# Redesigning a helical minibinder against a bacterial histidine kinase

The target is a histidine kinase from Gammaproteobacteria, a member of a family of bacterial signalling proteins; the chain used here may be only one domain of it.

Target sequence: MSVGEICNQEVVVIDRKASVYEAARMMRNHHVGSLVVVDQSSTTPMKPVGIVTDRDLVVEIMAKEVPEEVLTTGDLIAPELLTARESDGIWETIMRMRAMGVRRLPVVNTGGNLSGMLTMDDLLKFLADEFSDIVRLIRREQIRERDLRPPA

The binder is a minibinder of 90 residues, built mostly from helices.

Starting design: HKTMQEIKKYIAEVLEWLKDVAAGNYDKEESYRQIKRVLYPIILFLMLAKNQMSDDLKQRIRDFLKYIIDNFDNADVRKKAREALAELES

Co-folded model of the target and the binder:
Amino acid sequence: MSVGEICNQEVVVIDRKASVYEAARMMRNHHVGSLVVVDQSSTTPMKPVGIVTDRDLVVEIMAKEVPEEVLTTGDLIAPELLTARESDGIWETIMRMRAMGVRRLPVVNTGGNLSGMLTMDDLLKFLADEFSDIVRLIRREQIRERDLRPPA
Amino acid sequence: HKTMQEIKKYIAEVLEWLKDVAAGNYDKEESYRQIKRVLYPIILFLMLAKNQMSDDLKQRIRDFLKYIIDNFDNADVRKKAREALAELES
């Protein structure tokens, strides 16, 4: 089971030069709490360079008392971004997320372009679906076994 | 919340199936393959969410894993169940 098989491919992106107002609007309009930041002026415009969250907007703007009209999403992101590849194993990737304390991990294809996002909530939803599917398979096998057994 | 209820249901249903397997009601090699398949999502769930589990759910998972170790003599199955226990107790 690989990261590419589990990740959520519906990812909302924003350019690093976009204002924090645009980021907030994008979060509201798409009903998301985080955006993947890209640098559309770079030679690799779909490579992720950061993540900005609704928490980042609240904490950084309100606590620092900076003028909002001058802040961009690029001003809020960390200098380094942790990512996973689609081919990465789930076990090792979860261990990396735990070790680094991240709840969200952008997923990139072989060219380094954004292809998805891996979140703890998406993993839990996937596991709930897997639990349900396995129980249904076992229940069907139990019924088939009873139906095919000769009467005692 | 819904995930926790699904896990309780999952554990109960698989345990009843495991009792049938231990009684010899199923093909042995296919059963070992299916037990390993059952253990995989439990290991992932422990890695993601063990600190959010109630003590009751942790105990149900512990008892489930001990049942597998005690009742199935397959090296891969026992190794995976012990790995799950180690994750739960860490």
């Amino acid at each position: 089971m690989s990261v590419g098989e589990i990740c959520n491919q519906e990812v909302v992106v924003i350019d690093r030069k976009a204002s924090v107002y645009e980021a907030a609007r994008m979060m509201r309009n798409h009903h998301v709490g985080s955006l993947v930041v890209v640098d559309q002026s770079s030679t690799t415009p779909m490579k992720p360079v950061g993540i900005v969250t609704d928490r980042d907007l609240v904490v950084e703007i309100m606590a620092k008392e900076v003028p909002e009209e001058v802040l961009t999403t690029g001003d809020l992101i960390a200098p380094e971004l942790l990512t996973a590849r689609e081919s990465d194993g789930i076990w090792e990737t979860i261990m990396r997320m735990r070790a680094m304390g991240v709840r969200r991990l952008p997923v990139v294809n072989t060219g380094g372009n954004l292809s998805g996002m891996l979140t703890m909530d998406d993993l839990l939803k996937f596991l709930a679906d897997e639990f349900s599917d396995i129980v249904r398979l076992i229940r069907r096998e139990q019924i088939r076994e009873r139906d095919l057994r000769p009467p005692a | 919340h819904k995930t926790m209820q699904e896990i309780k249901k999952y554990i109960a249903e698989v345990l009843e199936w495991l009792k049938d397997v231990a009684a010899g009601n199923y093909d042995k090699e296919e059963s070992y393959r299916q037990i390993k398949r059952v253990l995989y999502p439990i290991i992932l769930f422990l890695m993601l969410a063990k600190n959010q589990m109630s003590d009751d759910l942790k105990q149900r998972i512990r008892d489930f894993l001990k049942y597998i170790i005690d009742n199935f003599d397959n090296a891969d199955v026992r190794k995976k169940a012990r790995e799950a226990l180690a994750e739960l107790e860490s």

How does this starting design sit on the target? The model offers no placement that can be trusted, so its contacts cannot be described. Structures and outcomes alike are computed here; nothing has been measured at the bench. Each round makes one or two substitutions in the incumbent, the best design so far, and compares the result with it. Try to guess each answer before reading on.

## Round 1: Asn25→Gln + Val77→Leu

What happens when Asn25, in a loop, becomes the longer Gln, while Val77, in helix 4, becomes the larger Leu? Both substitutions keep the character of the side chain, polar in one case and greasy in the other.

Result: Asn25→Gln + Val77→Leu is a far better predicted binder and becomes the incumbent. The binder now has a usable pose, in which Gln25 lightly touches the target's Glu145 and Arg149, while Leu77 has no lasting contact with the target. These contacts are too thin to explain so large a gain, and the two substitutions were not tested apart.

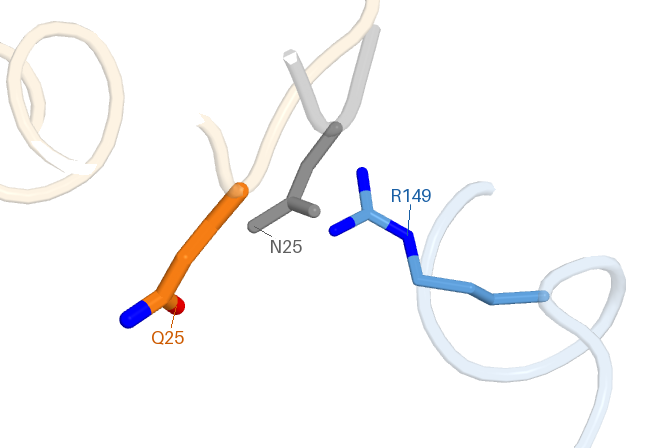
Close-up of Asn25→Gln, with the old side chain in gray, the new one in orange and the target's Arg149 in blue; the old binder is laid onto the new pose. Dashes in these pictures mark polar contacts in a single prediction; the text follows the consensus of the predictions, so the two can differ.

## Round 2: Pro41→Leu

Residue 41 lies within helix 2. What does replacing its Pro with Leu do?

Result: Pro41→Leu is superior by the score, and it is carried forward. Pro41 packs against the target's Trp91 and Phe131; Leu41 keeps Phe131 and exchanges Trp91 for Glu130. Nearby, the binder's Phe45 and Leu48 gain contact with the target's Leu124, and Leu48 also reaches Ile94, though Ile7 loses Leu124 and Leu127. A likely reason is that proline fits poorly inside a helix, whereas leucine fits well.

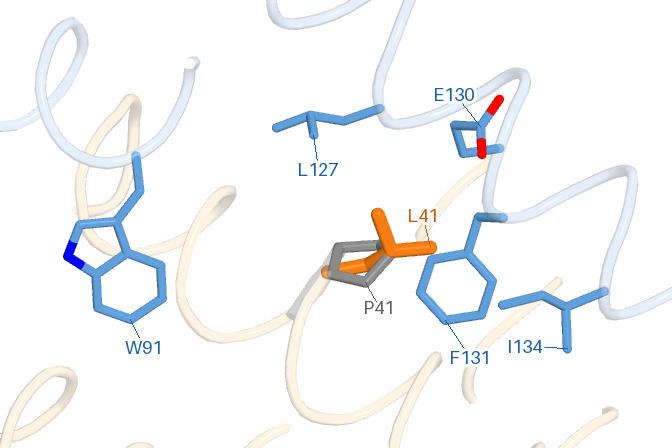
Close-up of Pro41→Leu with the target's Trp91, Leu127, Glu130, Phe131 and Ile134.

## Round 3: Met47→Ile

Met47 is also in helix 2. Does it matter if this flexible side chain becomes the stiffer, branched Ile?

Result: Met47→Ile leaves predicted binding about level, so the incumbent stays. Met47 rests on the target's Trp91, Ile94 and Met95. Ile47 keeps the last two but trades Trp91 for Arg98. Both side chains are greasy, which probably explains why the swap costs so little.

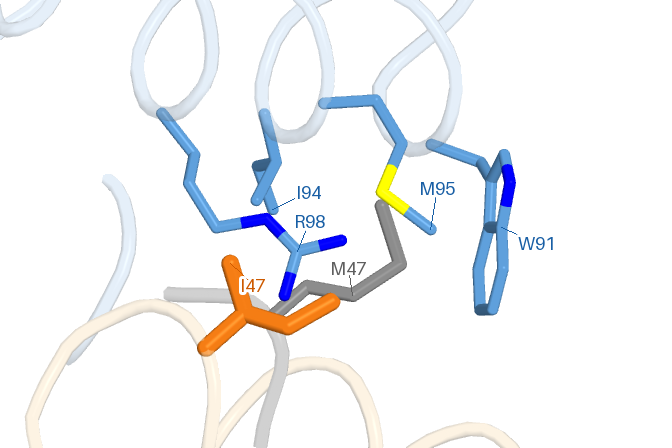
Close-up of Met47→Ile with the target's Trp91, Ile94, Met95 and Arg98.

## Round 4: Tyr26→Phe

Tyr26 sits in the loop before helix 2. Is its hydroxyl group needed, or will the bare ring of Phe do?

Result: with Tyr26→Phe, predicted binding is practically unchanged, and the incumbent is kept. Both rings lie against the target's Glu141, Gln142 and Glu145. The aromatic ring seems to supply most of what this position offers, with the hydroxyl adding little.

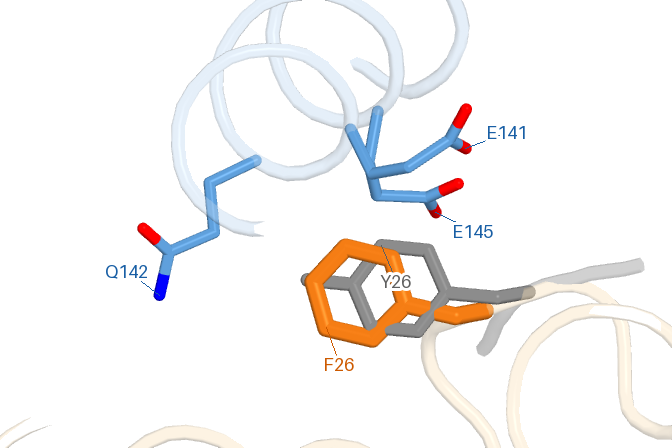
Close-up of Tyr26→Phe with the target's Glu141, Gln142 and Glu145.

## Round 5: Gln34→Arg + Leu41→Val

Here two positions in helix 2 change together: neutral Gln34 becomes positively charged Arg, and Leu41 becomes the smaller Val. How does the pair fare?

Result: Gln34→Arg + Leu41→Val is neither better nor worse to any clear degree, and the incumbent remains. Arg34 keeps Gln34's contact with the target's Leu137 and adds a salt bridge to Glu141, as opposite charges would suggest. Val41 still meets Phe131 but touches Leu127 instead of Glu130. Any separate effects are hidden in the combined outcome.

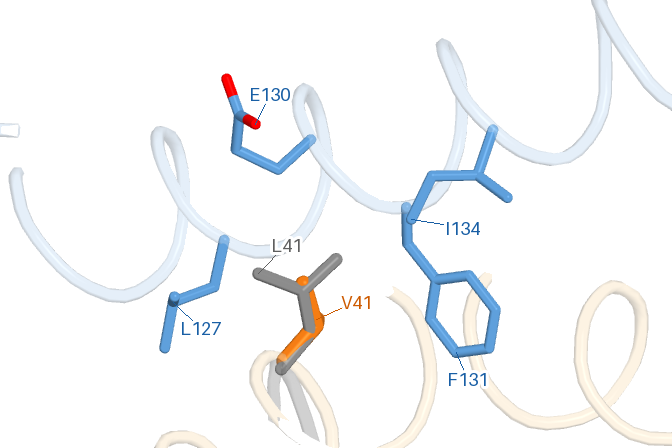
Close-up of Leu41→Val with the target's Leu127, Glu130, Phe131 and Ile134.

## Round 6: Trp17→Ser + Leu41→Met

Trp17, in helix 1, becomes the small, polar Ser, and Leu41, in helix 2, becomes the flexible Met. What does the pair do?

Result: Trp17→Ser + Leu41→Met is a much poorer predicted binder and is not carried forward. In the incumbent, Trp17 packs against the target's Ile138 and Gln142, and Leu41 against Glu130 and Phe131. With both replaced, no trustworthy placement remains. Serine is far too small to fill the space of a tryptophan, which may be part of the trouble, but the blame cannot be divided between the two.

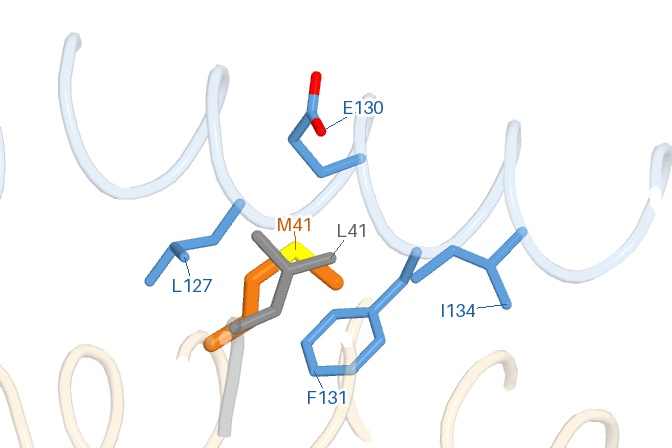
Close-up of Leu41→Met with the target's Leu127, Glu130, Phe131 and Ile134.

## Round 7: Asp20→Glu

Asp20 is near the end of helix 1. Does the same negative charge on a longer side chain change anything?

Result: Asp20→Glu makes no real difference to predicted binding, and the incumbent stands. Asp20 only grazes the target's Gln142, while Glu20 forms a hydrogen bond with it. The extra length probably helps it reach, yet this one polar contact does not lift the design.

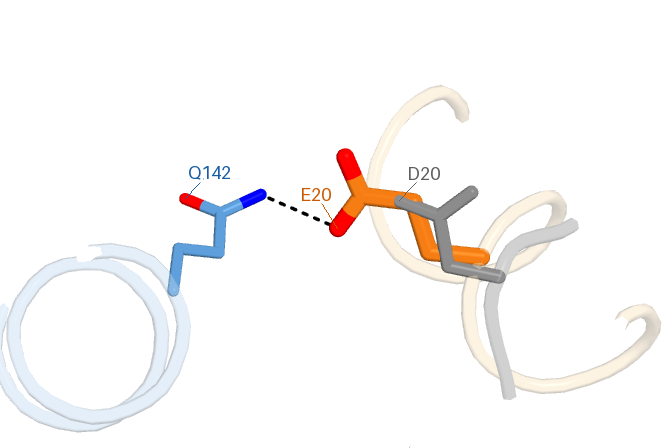
Close-up of Asp20→Glu with the target's Gln142.

## Round 8: Gln34→Met + Leu41→Ile

Helix 2 changes at two places again: polar Gln34 becomes greasy Met, and Leu41 becomes its branched isomer Ile. What follows?

Result: Gln34→Met + Leu41→Ile scores about even with the incumbent, which is retained. Gln34 packs on the target's Leu137; Met34 lightly touches Ile134, Leu137 and Ile138. Ile41 keeps Glu130 and Phe131 and adds Ile134. Elsewhere, Phe45 gains Ala128, but the binder's Glu30 comes near the target's Glu141, a pairing of like charges. Such small gains and losses may simply offset one another.

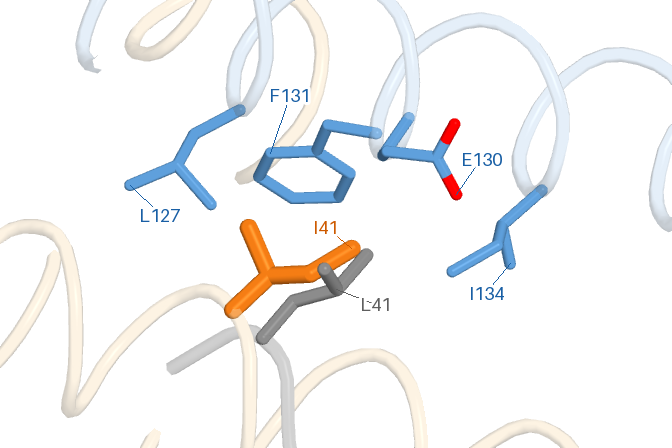
Close-up of Leu41→Ile with the target's Leu127, Glu130, Phe131 and Ile134.

## Round 9: Tyr10→Glu

Tyr10 is in helix 1. Can an aromatic ring here give way to a negatively charged side chain?

Result: Tyr10→Glu has predicted binding close to the incumbent's, so nothing is carried forward. Both residues lie against the target's Phe131, Ser132 and Val135. Glu10 adds a hydrogen bond to Ser132, and the binder's Val14 gains contact with Phe131. The new polar contact may make up for the lost ring.

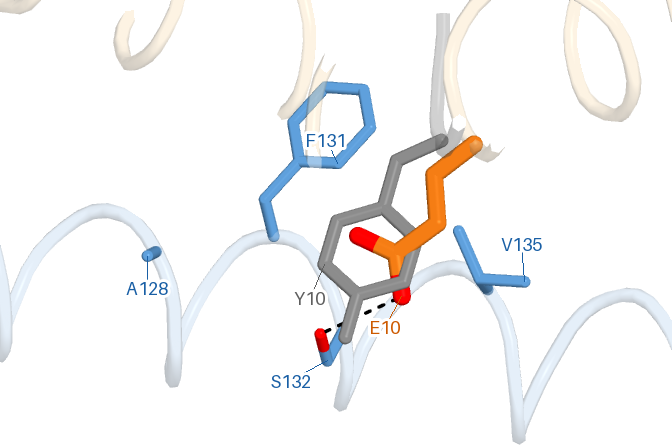
Close-up of Tyr10→Glu with the target's Ala128, Phe131, Ser132 and Val135.

## Round 10: Glu13→Asp

Glu13, also in helix 1, is shortened to Asp with its charge intact. Is the length important?

Result: Glu13→Asp gives roughly equal predicted binding, and the incumbent holds its place. Glu13 packs on the target's Val135 and forms a salt bridge with Arg139. Asp13 loses the first contact and keeps the second. Retaining the charge pair probably matters more here than the lost contact.

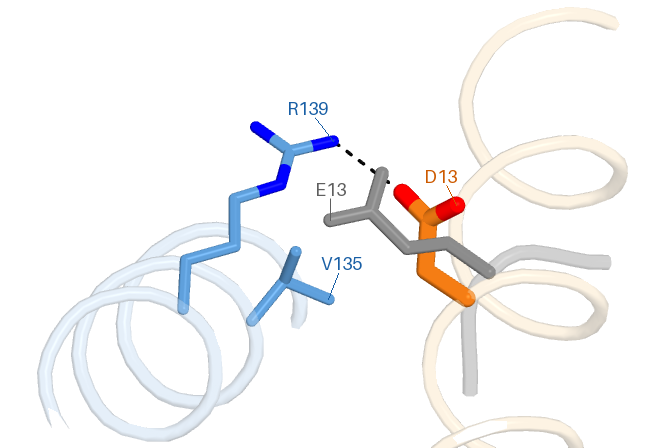
Close-up of Glu13→Asp with the target's Val135 and Arg139.

## Round 11: Ile43→His

Ile43 lies in helix 2. What if this greasy side chain becomes His, which is polar and aromatic?

Result: Ile43→His is predicted to bind better and becomes the incumbent. Both the old and the new side chain pack against the target's Trp91. Around them, Ile7 gains Leu127 while Val38 loses Phe131. Two aromatic rings side by side may suit each other, but the contact list barely changes and does not settle the matter.

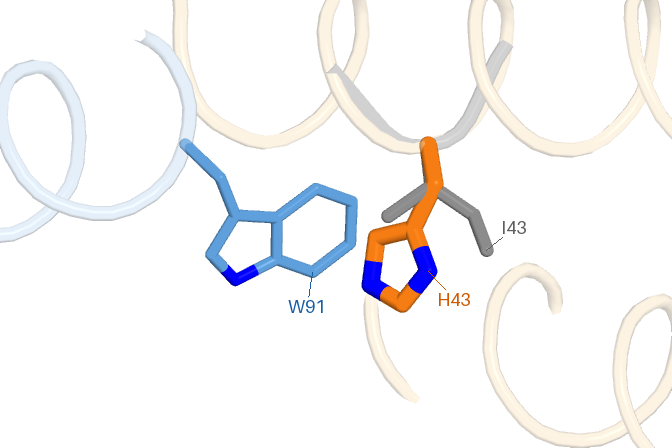
Close-up of Ile43→His with the target's Trp91.

## Round 12: Glu87→Lys

Glu87 is in helix 4. What does reversing its charge, from negative to positive, do?

Result: Glu87→Lys is inferior by the score, and the incumbent stays. Glu87 forms a salt bridge with the target's Arg98, whereas Lys87 sets a second positive charge near it. The backbone of Met47 gains a hydrogen bond to Arg98, evidently without making up the difference. Swapping attraction for repulsion is the likely reason.

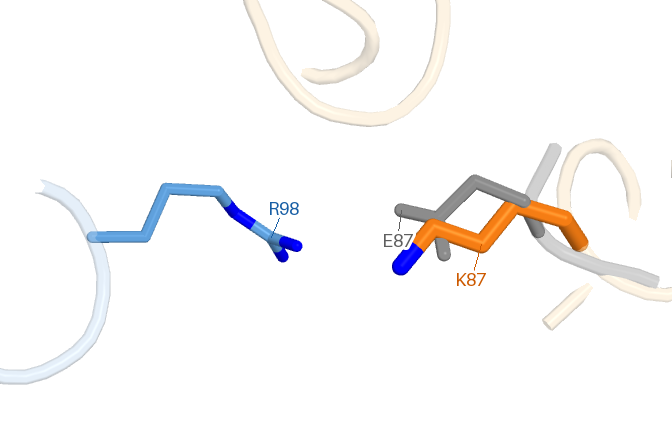
Close-up of Glu87→Lys with the target's Arg98.

## Round 13: Leu48→Asp

Leu48 sits in helix 2. How does the design respond to a smaller, negatively charged Asp here?

Result: for Leu48→Asp, predicted binding is far weaker, and the substitution is dropped. Leu48 packs among the target's Met120, Leu123 and Leu124; with Asp48, no reliable pose is left. A charged group is probably a poor match for such greasy surroundings.

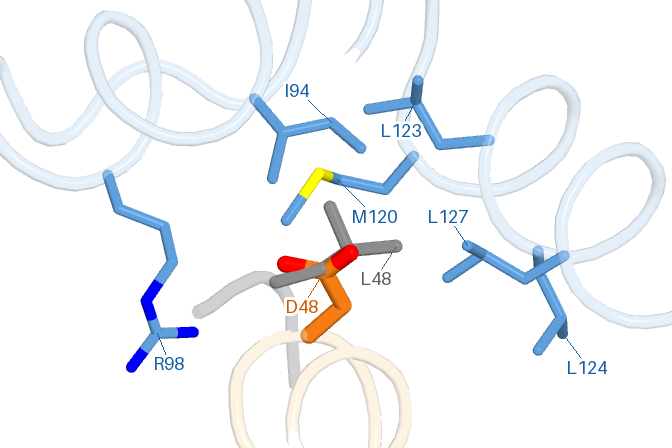
Close-up of Leu48→Asp with the target's Ile94, Arg98, Met120, Leu123, Leu124 and Leu127.

## Round 14: Leu41→Trp

Position 41 returns, this time alone. Is there a use for the much larger, aromatic Trp?

Result: Leu41→Trp is a far poorer predicted binder, and the incumbent is unchanged. Leu41 packs on the target's Glu130 and Phe131. Trp41 keeps Phe131, adds Leu127 and bonds through its side chain to the backbone of Leu127. Val14 and Val38 also gain Phe131, and Leu48 gains Leu127, but Thr3 loses Leu124 and Ile7 loses Leu127 and Ala128. The bulk of tryptophan may push helix 1 out of its best fit.

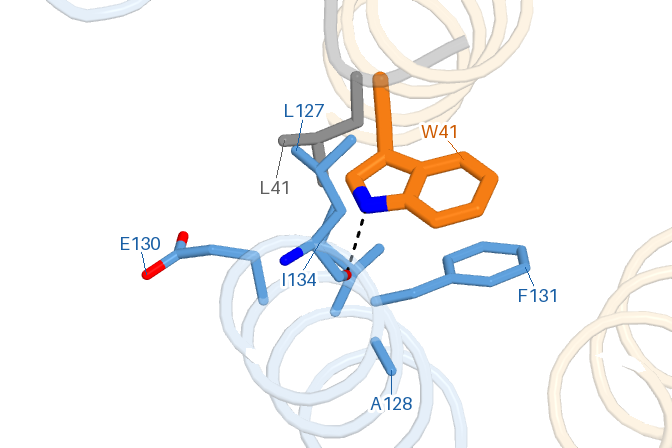
Close-up of Leu41→Trp with the target's Leu127, Ala128, Glu130, Phe131 and Ile134.

## Round 15: Leu41→Val + Leu44→Val

Two leucines in helix 2 are trimmed to Val together. Can the interface spare the volume?

Result: Leu41→Val + Leu44→Val is predicted to bind worse, and it is set aside. Val41 keeps the target's Phe131 but loses Glu130, while Val44 still meets Trp91, Ile94 and Leu127, as Leu44 does. Glu13 gains packing on Arg139 and Val38 gains Phe131; Ile7 loses Leu127, and Trp17 loses its hydrogen bond to Glu141. Less greasy bulk could account for the drop, though neither substitution can be blamed alone.

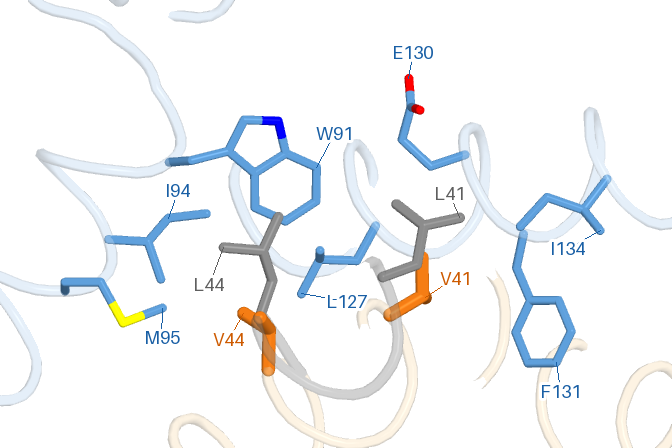
Close-up of Leu44→Val and Leu41→Val with the target's Trp91, Ile94, Met95, Leu127, Glu130, Phe131 and Ile134.

## Round 16: Ile42→Val + Leu48→Phe

In helix 2, Ile42 shrinks slightly to Val as Leu48 grows into the aromatic Phe. Where does that leave the design?

Result: Ile42→Val + Leu48→Phe comes out nearly level in predicted binding, and the incumbent is kept. Val42 holds on to the target's Phe131. Phe48 keeps Met120, Leu123 and Leu124 and adds Ile94 and Leu127, while Leu41 also gains Leu127. Both positions stay greasy, which probably keeps the design steady.

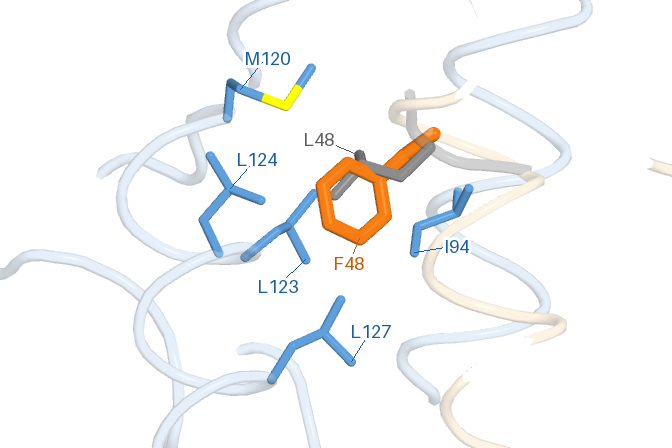
Close-up of Leu48→Phe with the target's Ile94, Met120, Leu123, Leu124 and Leu127.

## Round 17: Thr3→Ala

Thr3 is at the start of helix 1. Does losing its hydroxyl group matter?

Result: Thr3→Ala barely moves predicted binding, so the incumbent remains. Thr3 and Ala3 both pack on the target's Leu124. His1 gains packing on Leu124 and a hydrogen bond to Asp121, again without a clear benefit. The hydroxyl is probably not important at this spot.

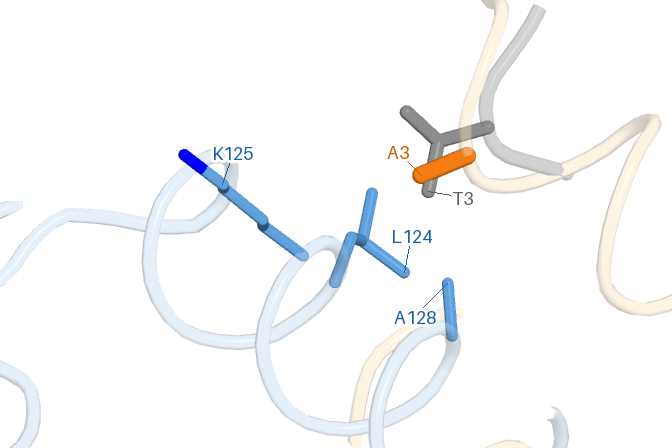
Close-up of Thr3→Ala with the target's Leu124, Lys125 and Ala128.

## Round 18: Glu30→Pro

Glu30 stands near the beginning of helix 2. What happens when this charged residue becomes the rigid Pro?

Result: Glu30→Pro is on a par with the incumbent in predicted binding and is not carried forward. Neither residue has a lasting contact with the target. Elsewhere, Ile7 gains Leu124 and Tyr26 gains a hydrogen bond to Gln142, while Trp17 loses its hydrogen bond to Glu141 and Tyr26 its packing there. With no direct role at the interface, residue 30 probably has little to lose.

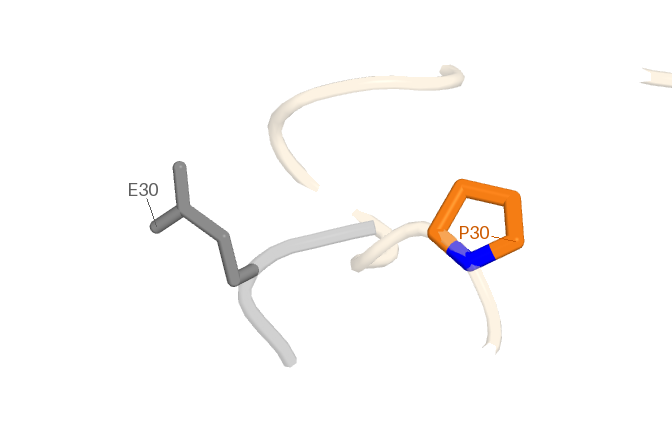
Close-up of Glu30→Pro, with the old binder laid onto the new pose and no target residue near enough to be drawn.

## The best design

The overall best is the incumbent from Round 11, which carries Asn25→Gln, Val77→Leu, Pro41→Leu and Ile43→His. It is a far better predicted binder than the starting design, and its modelled interface is confident.

Final design: HKTMQEIKKYIAEVLEWLKDVAAGQYDKEESYRQIKRVLYLIHLFLMLAKNQMSDDLKQRIRDFLKYIIDNFDNADLRKKAREALAELES

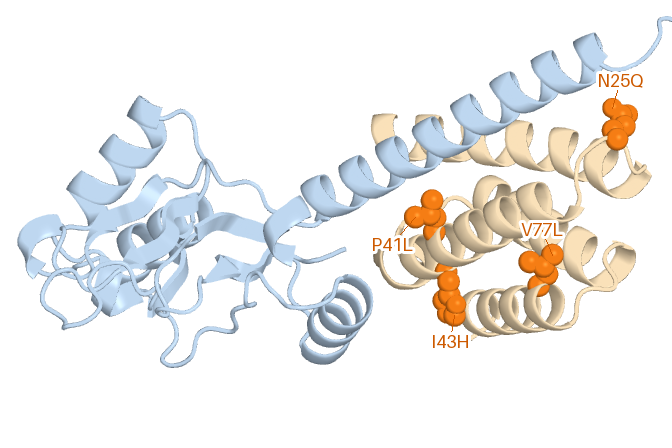
The whole final complex, with the target in pale blue, the binder in pale orange and the side chains that differ from the start as orange spheres.

## What this target wants from a binder

The predictions favor a greasy core on helix 2. Leu48, among the target's Met120, Leu123 and Leu124, is its clearest anchor: Asp is ruinous there, while Phe is tolerated alongside Ile42→Val. Position 41, against Phe131, favors Leu over Pro or Trp. Val and Ile hold level in some pairs, but Val together with Leu44→Val does worse, so trimming both leucines is best avoided. Met47 can become Ile, and His43 is preferred to Ile beside Trp91.

Helix 1 adds a second strip of contacts. Ile7 and Trp17 supply greasy surface, though Trp17 was tested only together with Leu41→Met, so its own weight remains open. Position 10 accepts either Tyr or Glu, and position 3 either Thr or Ala. At position 13 the predictions favor a negative charge facing Arg139, with Glu and Asp about equal.

At the edges, charge deserves attention. A negative residue at 87 suits Arg98, and a positive one there is predicted to weaken binding. An aromatic ring at 26 is enough beside Glu141, Gln142 and Glu145. Extra hydrogen bonds at the rim, such as the one from Glu20, bring no clear predicted gain, so the computed results favor securing the greasy core first, matching charges next, and leaving polar refinements until last.